User: What surface does this minibinder cover on its target, GDP-mannose pyrophosphatase from Gammaproteobacteria?

Target: MEIVRHPGGAGILAIDERDYVCLLRQYRYSVKDWIWEIPAGLIDRNEEPLNTAKRELREEAGLVAKEWKSLGFILPTPGFCNEKIFLYEARAIRFVGSNPEAEEQIEIHWLTLSEALDMAINNQIVDAKTIAILMRTNQVMT

Starting binder: DEDDYLDYSLEEKEKIGSRILKRLGIKYKFARLYPAKKNENVFKFEPKKKSKSILQIQFKSKKPFGVDEESIDELAKLLKKKLKKREKR

This is the structural model for those sequences.
Amino acid sequence: MEIVRHPGGAGILAIDERDYVCLLRQYRYSVKDWIWEIPAGLIDRNEEPLNTAKRELREEAGLVAKEWKSLGFILPTPGFCNEKIFLYEARAIRFVGSNPEAEEQIEIHWLTLSEALDMAINNQIVDAKTIAILMRTNQVMT
Amino acid sequence: DEDDYLDYSLEEKEKIGSRILKRLGIKYKFARLYPAKKNENVFKFEPKKKSKSILQIQFKSKKPFGVDEESIDELAKLLKKKLKKREKR
Repeated sequence: MEIVRHPGGAGILAIDERDYVCLLRQYRYSVKDWIWEIPAGLIDRNEEPLNTAKRELREEAGLVAKEWKSLGFILPTPGFCNEKIFLYEARAIRFVGSNPEAEEQIEIHWLTLSEALDMAINNQIVDAKTIAILMRTNQVMT
Repeated sequence: DEDDYLDYSLEEKEKIGSRILKRLGIKYKFARLYPAKKNENVFKFEPKKKSKSILQIQFKSKKPFGVDEESIDELAKLLKKKLKKREKR
């Protein structure tokens, strides 16, 4: 059995002052559809996961944040791939310019955390890292 | 390295956003412009129909934001162009 090697990734749930969360609608050719995802990307060689998270938040969502909290990591496909995706909560959000090329395949949206959670429950969000980060960010019962 | 946006109140940002969408005849639940100190602006709005999310759109103006009618007209034209491009997707 072959094991796929992967550099890993970092994903970010950016939360604004009104507890709205940032999700992207991204076109994914592998499934030929627009899906809901947190901002995320691959860890560059010798890059710390937090720095990847900051870079990807800026590049994909045009955001910077002053407050960062680790939410651990996930193993999306441990049966054959060693990928780890490190998860971060980001607060104290400010807007900056995003990469213009990303705009053609990425829409930037803000939803209440409650709406995002409902979408994950109702199979409207199907991306594993996005479901996981929504679960880990919301630890409070009603 | 700090905030790149003008320090308007949320109410002022919403008034400006409303002026832009009204110029375009777009019905909305929420609108807010974050005018940049330079020329990179962020617009957030939620359409009145078929929406459960607030859309964030970034665009460059020809000059730094002003509250005059010319600046509002420029931003409205840029927003209209961005929205038409998205409808084709």

Expert: It covers the target strand from Glu107 to Leu111, pairing its own third strand alongside, and spreads over Phe95 and acidic residues such as Asp16, Glu17, Glu103 and Glu104. All structures and outcomes here come from computed models of the interface, not from measurement. Each mutant is compared with the template, the best design so far.

User: What does Y34W do in the binder's first strand?

Expert: Predicted binding is weaker. Tryptophan rests on target Phe95 as tyrosine does, and binder Lys52 gains a hydrogen bond to Gln124, so the contacts don't explain the drop. The starting design remains the template.

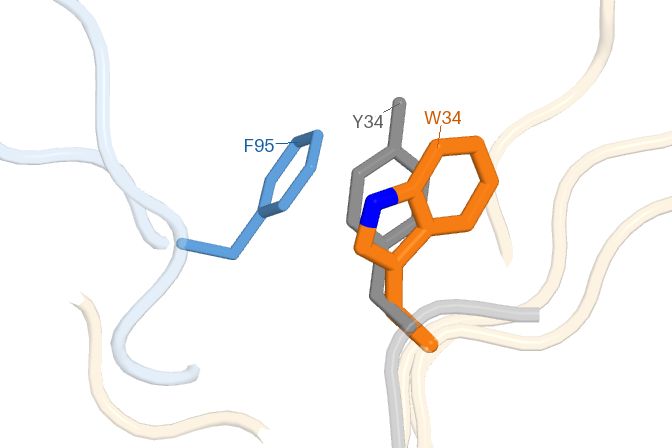
Y34W beside target Phe95, with the old side chain gray, the new one orange and target residues blue. Each close-up shows one of several predicted models, with close polar atoms joined by dashes; the text follows the consensus of the predictions, so the two can differ.

User: And L10E, in the second helix?

Expert: Predicted affinity is about the same, so the template stands. Neither side chain holds a steady target contact. Elsewhere, binder Phe30 settles against Arg18, while binder Lys85 loses its salt bridge to Glu104.

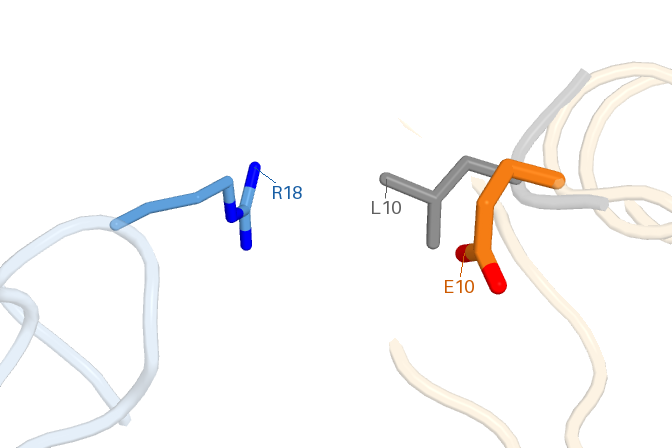
L10E with target Arg18.

User: What about E14F, in the same helix?

Expert: It scores far below the template, with no reliable placement of the binder. Glu14 has no lasting target contact, so no lost bond accounts for this. A large hydrophobic ring might disturb the binder's own fold.

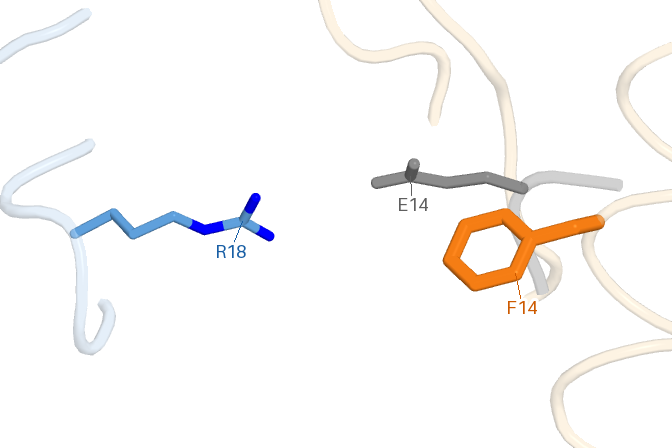
E14F with target Arg18.

User: What happens with R89E, at the binder's C-terminus?

Expert: Predicted affinity falls. Arginine lies against target Trp34 and Glu107, forms a salt bridge with Glu107, and hydrogen-bonds to the backbone of Glu103 and Glu104. Glutamate trades all that for a salt bridge with Arg25, probably a poor exchange on this acidic patch.

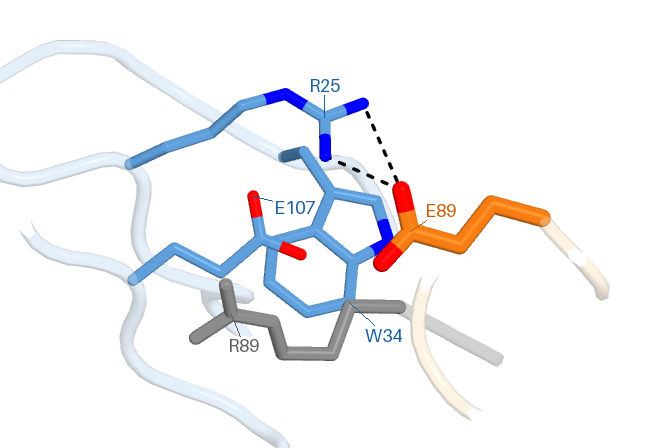
R89E with target Arg25, Trp34 and Glu107, the old binder overlaid on the new pose.

User: How does Q58A fare in the third strand?

Expert: It is expected to reduce affinity. Glutamine hydrogen-bonds to the backbone of target Val96, whereas alanine only grazes Ser98 and Glu103. The binder shifts and its Tyr5 loses hold of Phe95, suggesting that the bond helps position it.

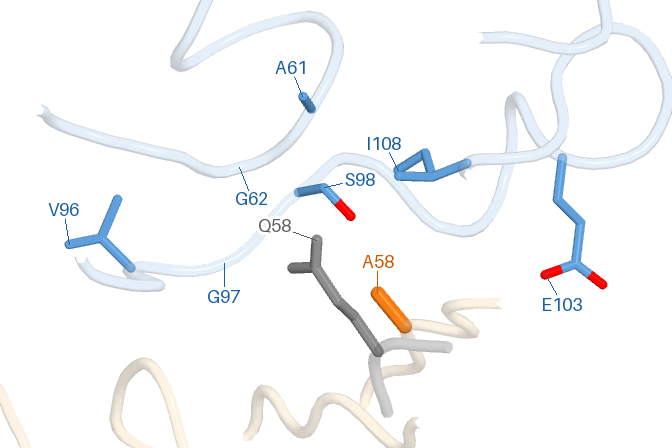
Q58A with target Val96, Gly97, Ser98 and Glu103.

User: And Q56F, on that same strand?

Expert: Predicted binding is far weaker, and the complex has no dependable model. Gln56 hydrogen-bonds to target Trp110 and the backbone of Ala61, sits against Phe95 and Ile108, and pairs its backbone with Ile108. Phenylalanine cannot make the side-chain bonds and is probably too bulky here.

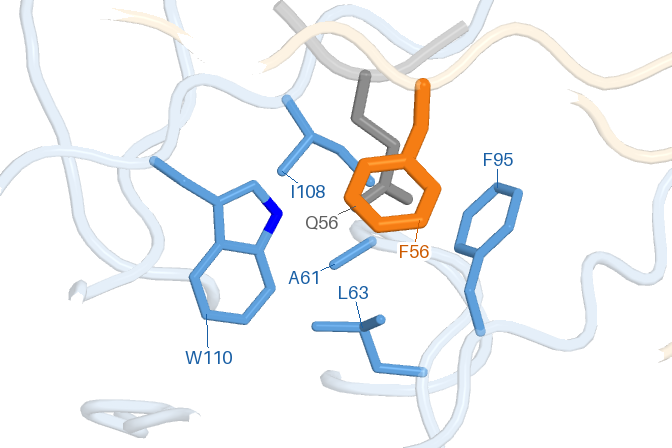
Q56F among target Ala61, Phe95, Ile108 and Trp110.

User: What does Q58H do?

Expert: It scores level with the template, which stays. Histidine meets target Gly62 and hydrogen-bonds to the backbone of Ser98 in place of Val96. Binder Tyr5 again loses Phe95, but Ala36 gains contact with Val96. Another polar side chain can apparently serve here.

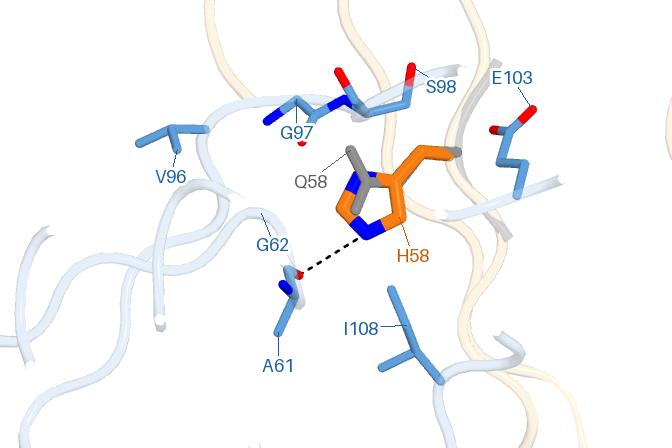
Q58H with target Gly62, Val96 and Ser98.

User: What about E2H, in the first helix?

Expert: Predicted affinity is essentially unchanged, and the substitution is not kept. Glutamate only brushes target Arg94, and histidine finds no steady partner, so little seems to be at stake.

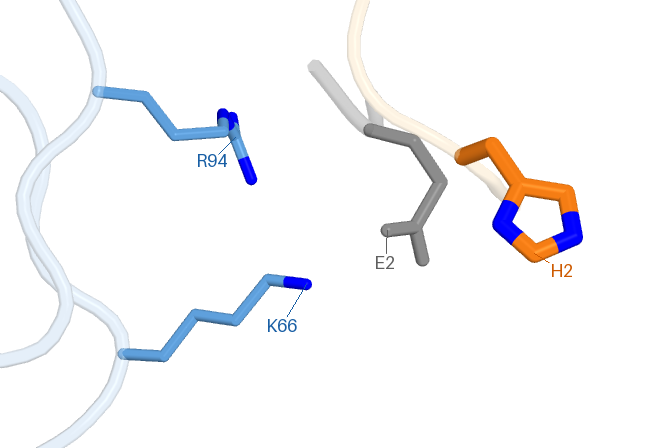
E2H near target Lys66 and Arg94.

User: How about R86Y, in the third helix?

Expert: Predicted binding is stronger, and this mutant becomes the template. Tyrosine stays against target Glu107 but gives up arginine's salt bridge to it. The ring may fit better, with binder Arg89 still pairing with that charge. Elsewhere, binder Glu40 leaves Gly97, and Gln58 moves from Val96 to Gly97 and a hydrogen bond with Ser98.

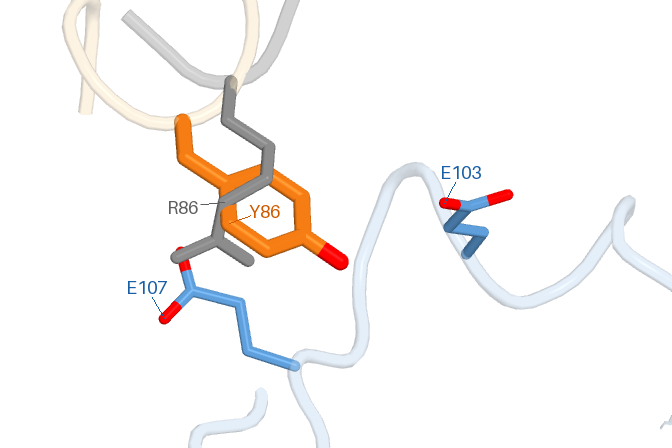
R86Y with target Glu103 and Glu107.

User: What does A36S do in the first strand?

Expert: It scores below the new template. Neither residue steadily touches the target, so the effect may be indirect: binder Gln58 loses its bond to Ser98, and Lys85 its salt bridge to Glu104.

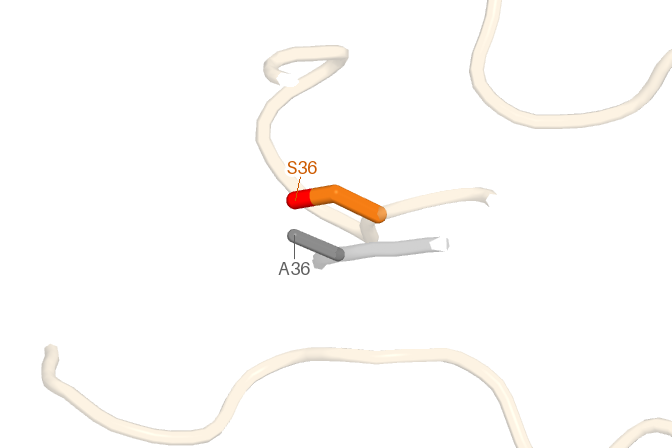
A36S, with no target residue close enough to draw.

User: And Q58I?

Expert: Predicted affinity falls sharply. Isoleucine cannot replace the hydrogen bond to target Ser98 and only skims the surrounding residues. Salt bridges to Asp16, Glu17 and Glu103 also disappear. Together with alanine and histidine, this suggests the position needs a hydrogen-bonding side chain.

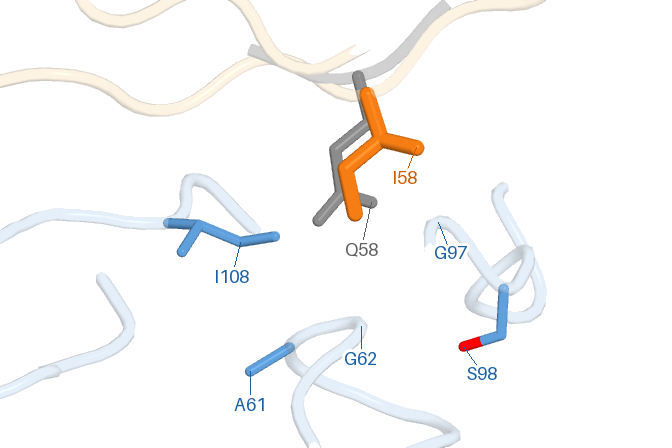
Q58I with target Ala61, Gly62, Gly97, Ser98 and Ile108.

User: What happens with Y86F?

Expert: Predicted binding is weaker. Both rings lie against target Glu107, so the contacts offer no explanation. Only the hydroxyl differs, and it may suit these polar surroundings even without a steady hydrogen bond.

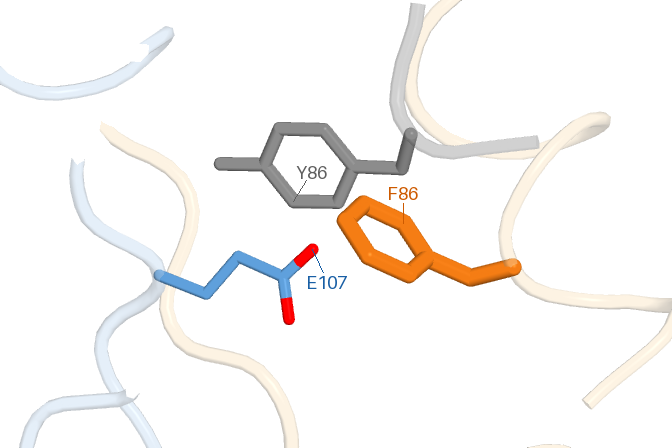
Y86F with target Glu107, the old binder overlaid on the new pose.

User: What about its neighbor, K85R?

Expert: The two designs score about alike, so lysine stays. Lysine's salt bridge to target Glu104 gives way to a glancing contact from arginine. That bridge seems dispensable, at least while the positive charge remains.

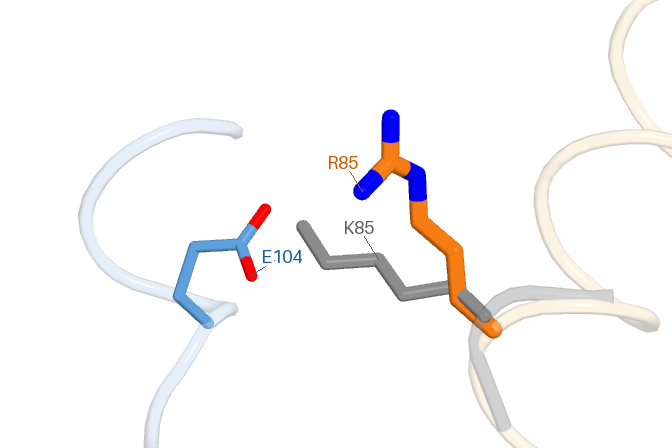
K85R with target Glu104.

User: How does Y5D fare in the first helix?

Expert: This substitution is expected to reduce affinity. Tyrosine covers target Arg94 and Phe95, while the short, charged aspartate holds neither. Binder Lys82 also loses its salt bridge to Glu103. The ring's packing is plausibly what is missed.

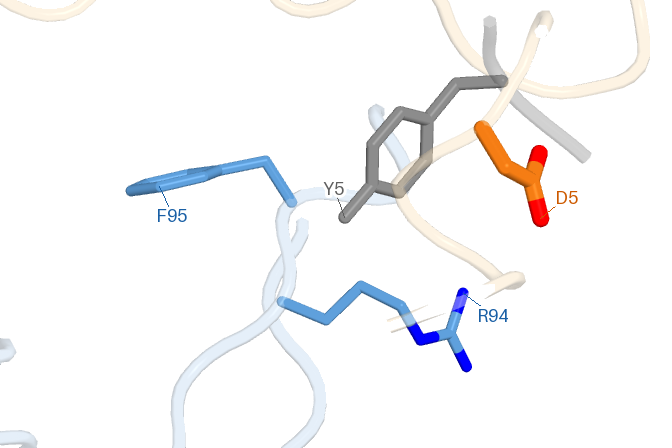
Y5D with target Arg94 and Phe95.

User: And Y86N?

Expert: Predicted affinity falls. Asparagine loses tyrosine's contact with target Glu107, and binder Lys82 parts from Glu103. Since tyrosine also outscores arginine and phenylalanine, the position seems to favor a ring and a polar tip together.

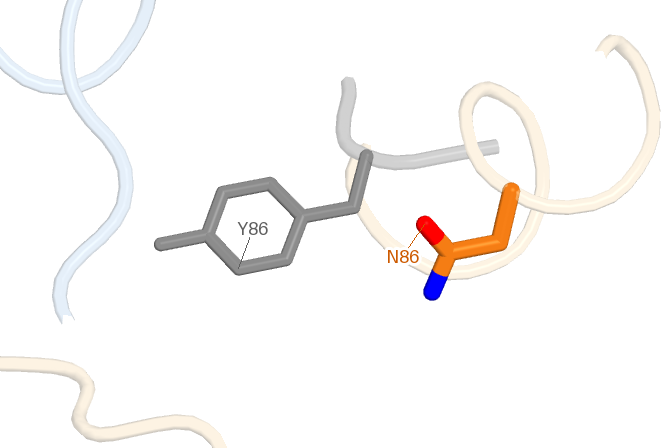
Y86N, with the old binder overlaid on the new pose and no target residue close enough to draw.

User: What does K44A do in the second strand?

Expert: The mutant scores below the template. Lysine forms a salt bridge with target Asp16 and lays its hydrocarbon stem against Phe95 and Trp110. Alanine does neither, so lost charge and lost packing could both contribute.

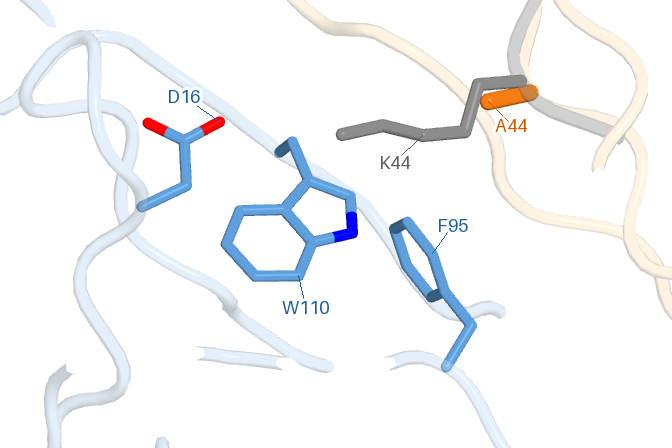
K44A with target Asp16, Phe95 and Trp110.

User: What about R89G?

Expert: Predicted binding is weaker. Glycine keeps none of arginine's contacts with target Trp34, Glu103, Glu104 and Glu107, and binder Lys85 loses its salt bridge too. Removing the side chain is evidently costly even without reversing its charge.

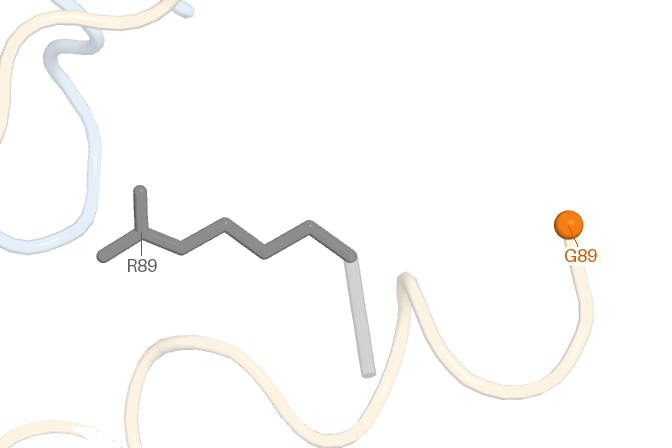
R89G, with the old binder overlaid on the new pose and no target residue close enough to draw.

User: And R89W?

Expert: Predicted affinity falls. Tryptophan lies against target Arg25 and Trp36 instead of making arginine's bonds to the acidic patch, and binder Lys82 loses Glu103. All three replacements suggest that arginine's positive charge and hydrogen bonds matter here.

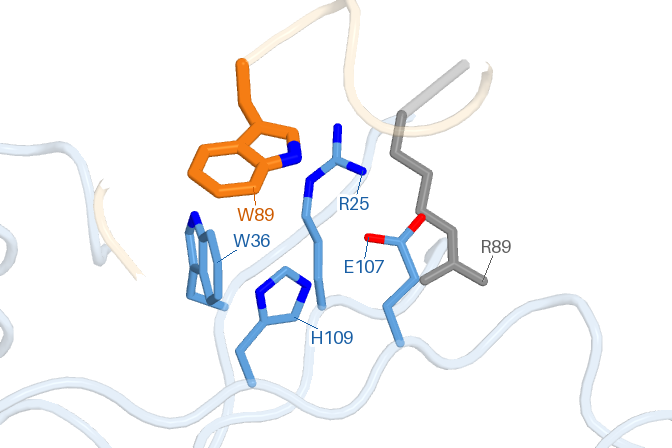
R89W with target Arg25, Trp36, Glu107 and His109, the old binder overlaid on the new pose.

User: What happens with K37E, in the first strand?

Expert: Predicted affinity rises, and the substitution joins the template. Neither residue has a steady target contact, but binder Leu10 now meets Glu17 and Ala36 meets Val96. The charge reversal may adjust how the binder sits, though the contacts leave the cause open.

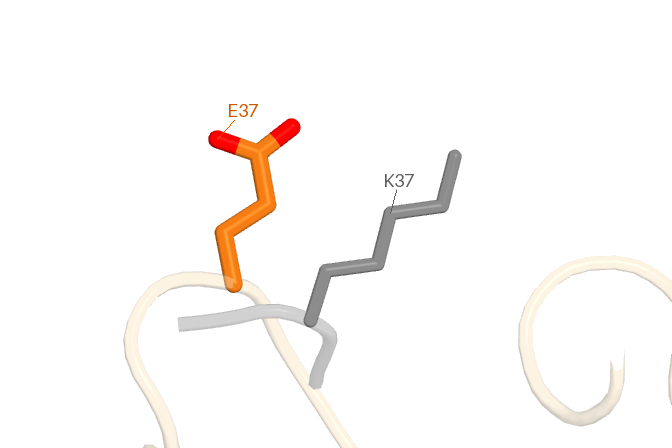
K37E, with the old binder overlaid on the new pose and no target residue close enough to draw.

User: Which design comes out best overall?

Expert: The one carrying R86Y and K37E. Its predicted binding is far stronger than the starting design's, and its interface is modelled with confidence.

Final binder: DEDDYLDYSLEEKEKIGSRILKRLGIKYKFARLYPAEKNENVFKFEPKKKSKSILQIQFKSKKPFGVDEESIDELAKLLKKKLKKYEKR

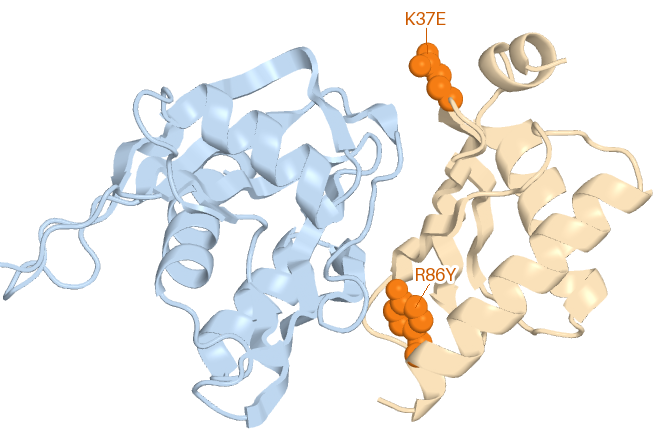
The whole final complex, with the target pale blue, the binder pale orange and the side chains that differ from the start as orange spheres.

User: So what does this target want from a binder?

Expert: The predictions favor a strand that pairs with target Ile108 and Trp110 through binder Gln56 and Ile54, with glutamine's hydrogen bonds at 56 and a polar residue, glutamine or histidine, at 58. Around target Phe95, they favor tyrosines at binder positions 5 and 34, although Tyr5 has no steady contact in the final model, and a lysine at 44 that also reaches Asp16. The acidic patch from Glu103 to Glu107 is best met by arginine at binder position 89 and tyrosine at 86. Glutamate at 37 and alanine at 36 are preferred for less clear reasons.

The models argue against phenylalanine at binder positions 14 or 56, nonpolar residues at 58, tryptophan at 34, shortening the side chains at 5, 44 or 86, removing the hydroxyl of Tyr86, and replacing Arg89.